# Redesigning a minibinder at a strand edge of a CinA domain

A glutamate stands out on an exposed strand of the target, a CinA C-terminal domain-containing protein from the Terrabacteria group. The starting 70-residue minibinder pairs its own strand with that backbone and lays a helix over the glutamate's side chain. All structures and binding outcomes here come from prediction, not measurement.

Target: MKRVVDRLCKLKKTIATMESCTGGGVANEITNIPGASEAIRFSAVTYSNEYKIKMGVPASTIDQYSVYSMETAIDMSHAISKFADSDYGIGVTGKFCKKDPANPEGRDDLVYINIYDRENQKDYGIEVHSEVTTRRKNKAKVIAAITSHLLEIVK

Starting binder: MSEKEKKKYFKKKRKQIIRELEKSYSAGEDVPVFSFEFSSEEEYEFYREMRKIRRKMRREFKKRMRRLKR

## Step 1: F34R

Binder Phe34 forms a backbone hydrogen bond with that glutamate, target Glu127. With arginine here, predicted affinity is essentially unchanged. The bond persists, as it needs no particular side chain, and the starting design stays.

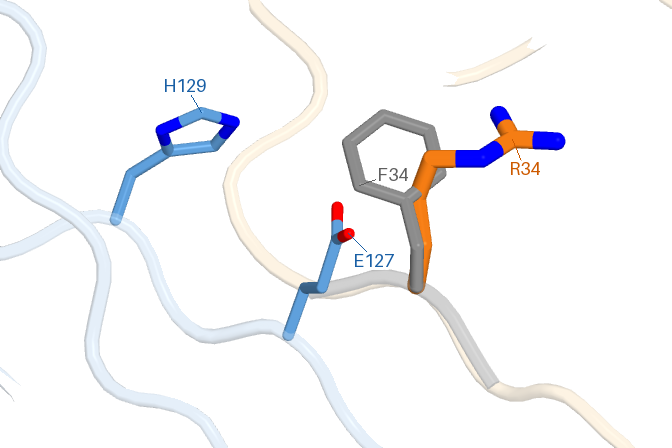
F34R near target Glu127 and His129, with the old side chain gray, the new one orange and target residues blue. Dashes in these pictures mark polar contacts in a single prediction; the text goes by what most predictions agree on, which may be fewer bonds.

## Step 2: F34M

Methionine replaces the same backbone-paired Phe34. Predicted affinity is lower, so the substitution is dropped. The bond to target Glu127 survives, but binder Pro32 loses its backbone bond to target His129. The pairing may be fraying, though why arginine avoids this is unclear.

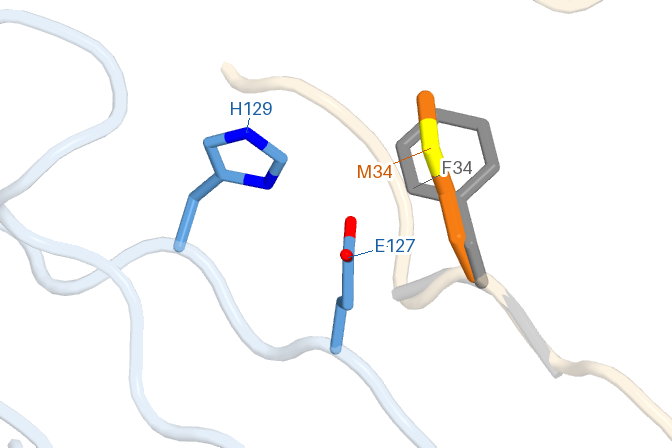
F34M beside target Glu127 and His129.

## Step 3: R48V

On the binder's helix, Arg48 hydrogen-bonds to target Tyr65 and forms a salt bridge with Glu71. Valine leaves predicted affinity about level, despite making no lasting target contact. These polar links appear dispensable, but with no gain, Arg48 stays.

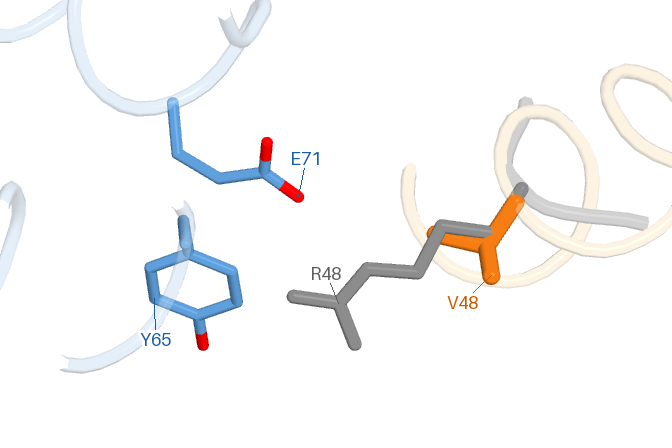
R48V with target Tyr65 and Glu71.

## Step 4: R58M

Binder Arg58, further along the helix, forms a salt bridge with target Asp108 and both packs against and hydrogen-bonds to His129. Predicted affinity is far lower with methionine, which is discarded. The variant cannot be placed reliably on the target, leaving the cause uncertain.

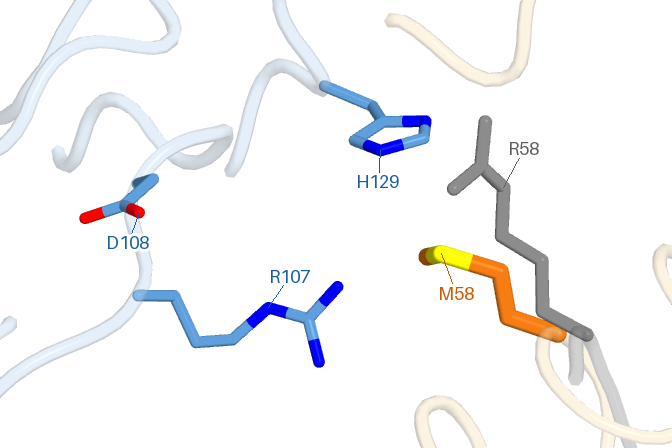
R58M with target Arg107, Asp108 and His129.

## Step 5: R58T

Threonine now replaces Arg58 opposite target Asp108 and His129. Predicted affinity holds steady, and Arg58 is retained. Thr58 still rests against His129 but makes neither polar link, so losing those links cannot alone explain the methionine result.

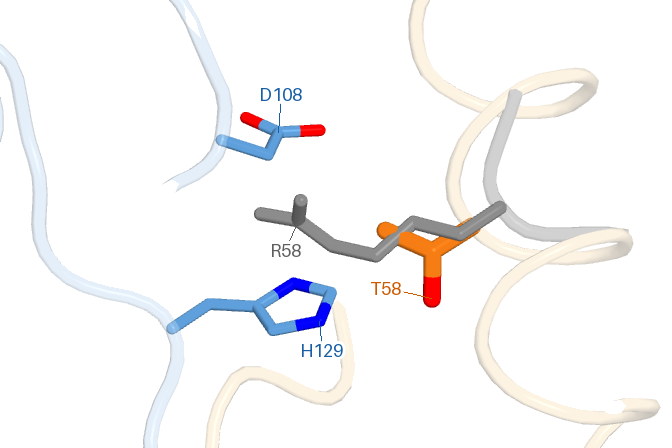
R58T beside target Asp108 and His129.

## Step 6: V33A

Val33, in the binder's strand, packs against target Val128. Alanine gives higher predicted affinity, and this becomes the best design so far. Ala33 keeps the contact, while binder Tyr47 lets go of target Met70 and Glu127. A smaller side chain may let the strands settle together more easily, though no new contact shows this.

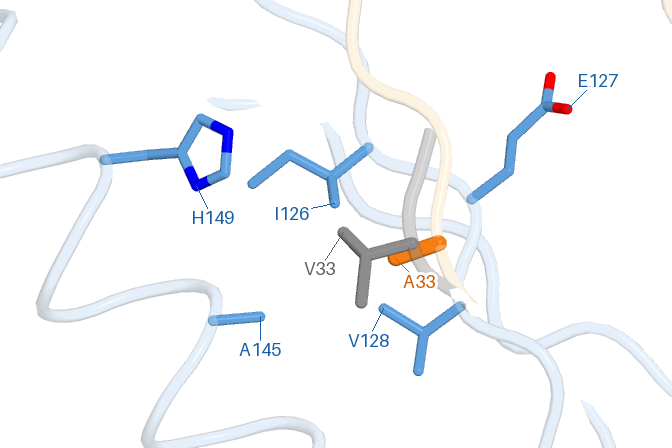
V33A among target Ile126, Glu127, Val128, Ala145 and His149.

## Step 7: Y44N

Tyr44, on the binder's helix, lies against target Met70, Glu71 and Ile74 and hydrogen-bonds to Glu71. With asparagine, predicted affinity is much lower, and Tyr44 stays. No dependable bound arrangement emerges. Asparagine probably cannot cover this partly hydrophobic helical surface as the ring does.

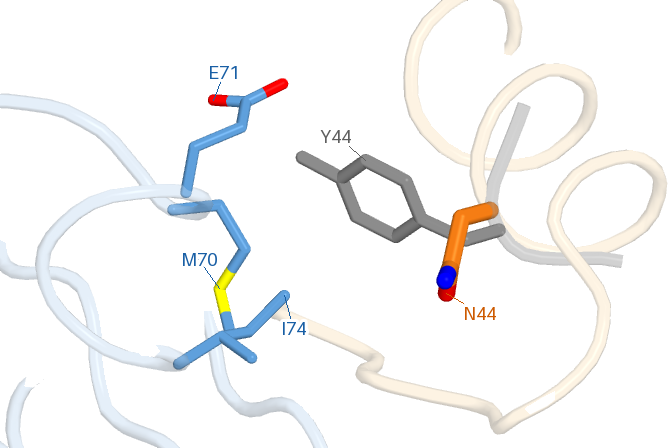
Y44N laid onto the earlier design's pose, with target Met70, Glu71 and Ile74.

## Step 8: R54W

Binder Arg54 reaches from the helix to form a salt bridge with target Glu127. Predicted affinity is higher with tryptophan, which is carried forward. Trp54 spreads over target Leu110, Glu127 and His129, and this broad packing likely outweighs the lost ion pair.

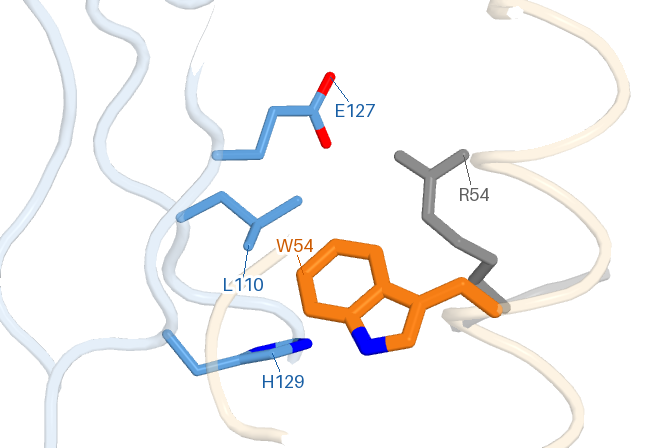
R54W with target Leu110, Glu127 and His129.

## Step 9: S35G+S39D

Ser35, in the binder's strand, packs against target Ile126 and His149 and hydrogen-bonds to the histidine. Binder Ser39, in a loop, only grazes target Gln121 and Lys122. Together the substitutions give far lower predicted affinity, and neither is kept.

Asp39 remains peripheral, while Gly35 gives up the hydrogen bond and nearly all the packing. Glycine also tends to destabilize strands, making it the likelier cause, although the pair is not separated.

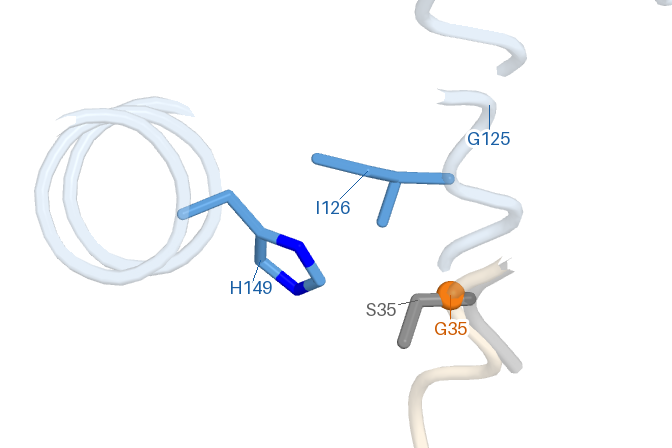
S35G near target Gly125, Ile126 and His149.

## Step 10: P32D+R51L

Pro32, in the loop before the binder's strand, makes a backbone bond with target His129. Binder Arg51, on the helix, packs against target Met70 and Glu127 and forms a salt bridge with the latter. The pair yields higher predicted affinity and joins the best design so far.

Asp32 keeps the backbone bond and gains a salt bridge with target Lys141, despite sitting near the like-charged Glu131. Leu51 packs on Glu127. The new ion pair, the nonpolar packing or both could be responsible.

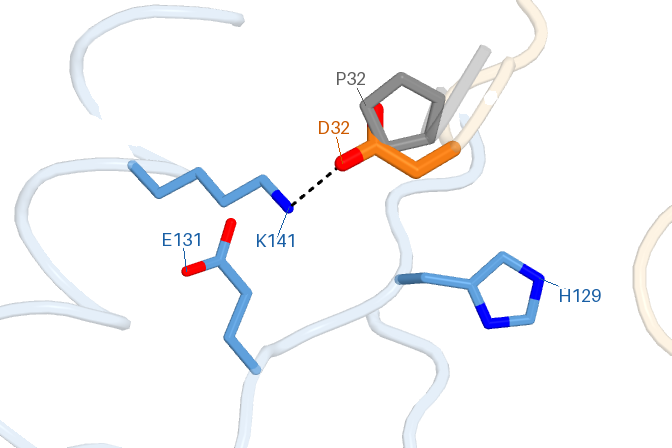
P32D with target His129, Glu131 and Lys141.

## Step 11: L51E

Glutamate replaces binder Leu51, which rests on target Glu127. The result is lower predicted affinity, so leucine stays. Glu51 puts a negative charge beside Glu127, a likely source of repulsion. Binder Arg55 loses its salt bridge to Glu127, and binder Arg48 switches there from target Glu71.

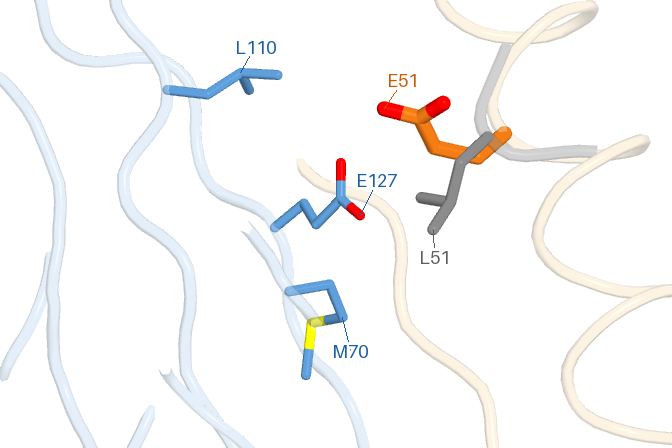
L51E with target Met70, Leu110 and Glu127.

## Step 12: R66Q

Near the binder's C-terminus, Arg66 packs against target Glu105 and forms a salt bridge with it. Predicted affinity is about the same with glutamine, and Arg66 remains. Gln66 has no persistent target contact, suggesting that this outlying ion pair adds little.

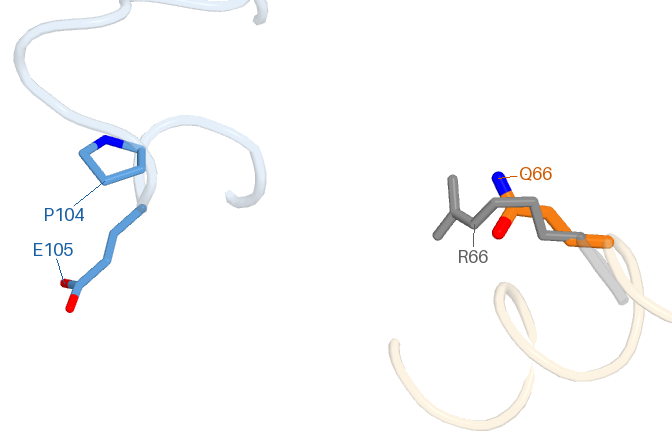
R66Q near target Pro104 and Glu105.

## Step 13: L51F

Phenylalanine takes the place of binder Leu51 against target Glu127. Predicted affinity comes out lower, and the substitution is set aside. Phe51 touches target Met70 as well as Glu127, but binder Trp54 loses contact with target Leu110. The bulkier ring may disturb its neighbor's packing.

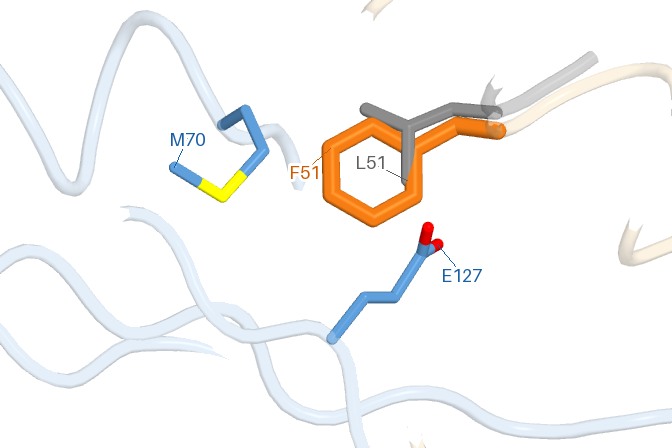
L51F with target Met70 and Glu127.

## Step 14: A33D+Y44R

Binder Ala33 touches target Val128, while binder Tyr44 packs on target Glu71 and Ile74 and hydrogen-bonds to Glu71. With both replaced, predicted affinity is lower, and both are restored. Asp33 holds a charge against the nonpolar Val128, and Arg44 keeps only the Ile74 contact, forming no salt bridge with Glu71. Either could account for the loss.

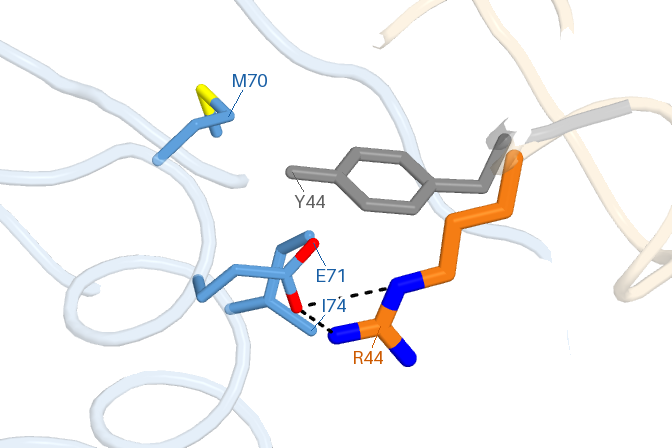
Y44R with target Met70, Glu71 and Ile74.

## Step 15: L51H

Histidine is tried where binder Leu51 meets target Glu127. It gives lower predicted affinity and is not adopted. His51 packs on Glu127 and hydrogen-bonds to it, yet the salt bridges of binder Arg48 and Arg55 shift just as with glutamate. Leucine may simply fit here with the least disturbance to nearby side chains.

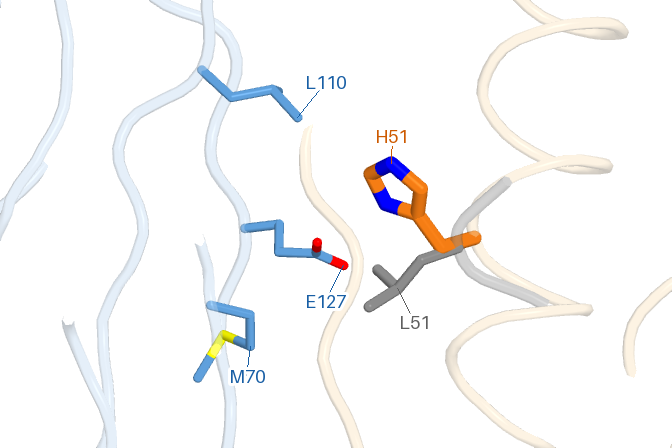
L51H with target Met70, Leu110 and Glu127.

## Step 16: S35D

Aspartate replaces binder Ser35, which touches target Ile126 and hydrogen-bonds to His149. Predicted affinity is far lower, so serine is kept. The complex is too uncertain to read contacts from. Considered alongside the glycine variant, this suggests a snug spot suited to a small, uncharged hydrogen-bonding group.

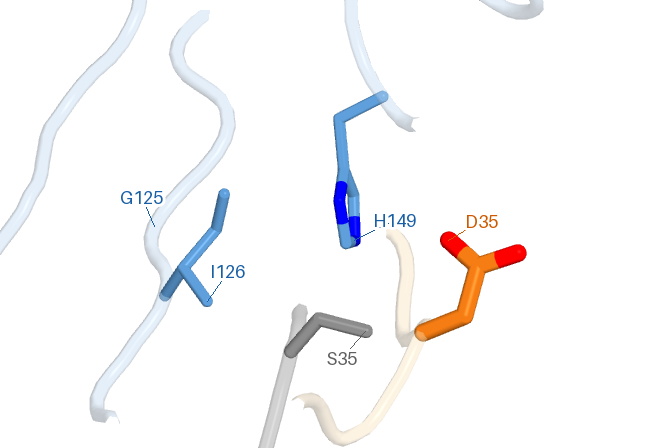
S35D laid onto the earlier design's pose, with target Gly125, Ile126 and His149.

## The resulting design

The best design overall comes from step 10 and carries P32D+V33A+R51L+R54W. Its predicted affinity is far higher than that of the starting binder, and its interface is modelled with confidence.

Final binder: MSEKEKKKYFKKKRKQIIRELEKSYSAGEDVDAFSFEFSSEEEYEFYREMLKIWRKMRREFKKRMRRLKR

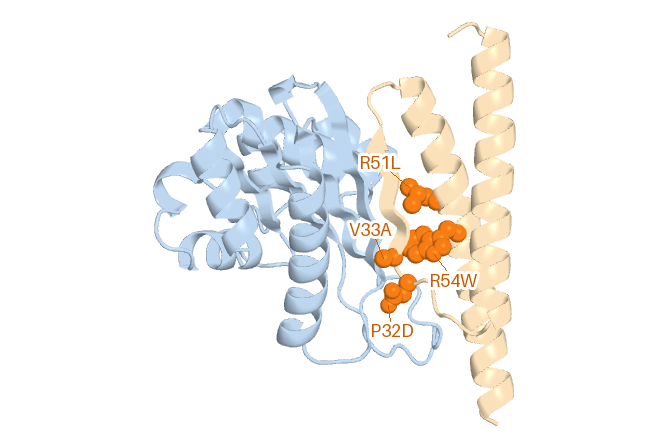
The final complex, with the target pale blue, the binder pale orange and side chains that differ from the start as orange spheres.

## What this target wants

The predictions favor a binder whose residues 32, 34, 36 and 38 pair through the backbone with target His129, Glu127, Gly125 and Asp123. Along that stretch, they prefer a small alanine at 33 against target Val128 and a serine at 35 for target His149. Aspartate at 32 can reach target Lys141, though its benefit is seen only together with Leu51.

On the binder's helix, they favor tyrosine at 44 over target Glu71 and Ile74, leucine at 51 on Glu127, and tryptophan at 54 across Leu110, Glu127 and His129. Position 58 accepts arginine or threonine against His129, and the salt bridges from 48 and 66 each appear optional.

They disfavor methionine at 34 or 58, aspartate and probably glycine at 35, asparagine at 44, and glutamate or the tested rings at 51. Although the site is rich in acidic residues, well-fitted packing seems to count for more than the number of salt bridges.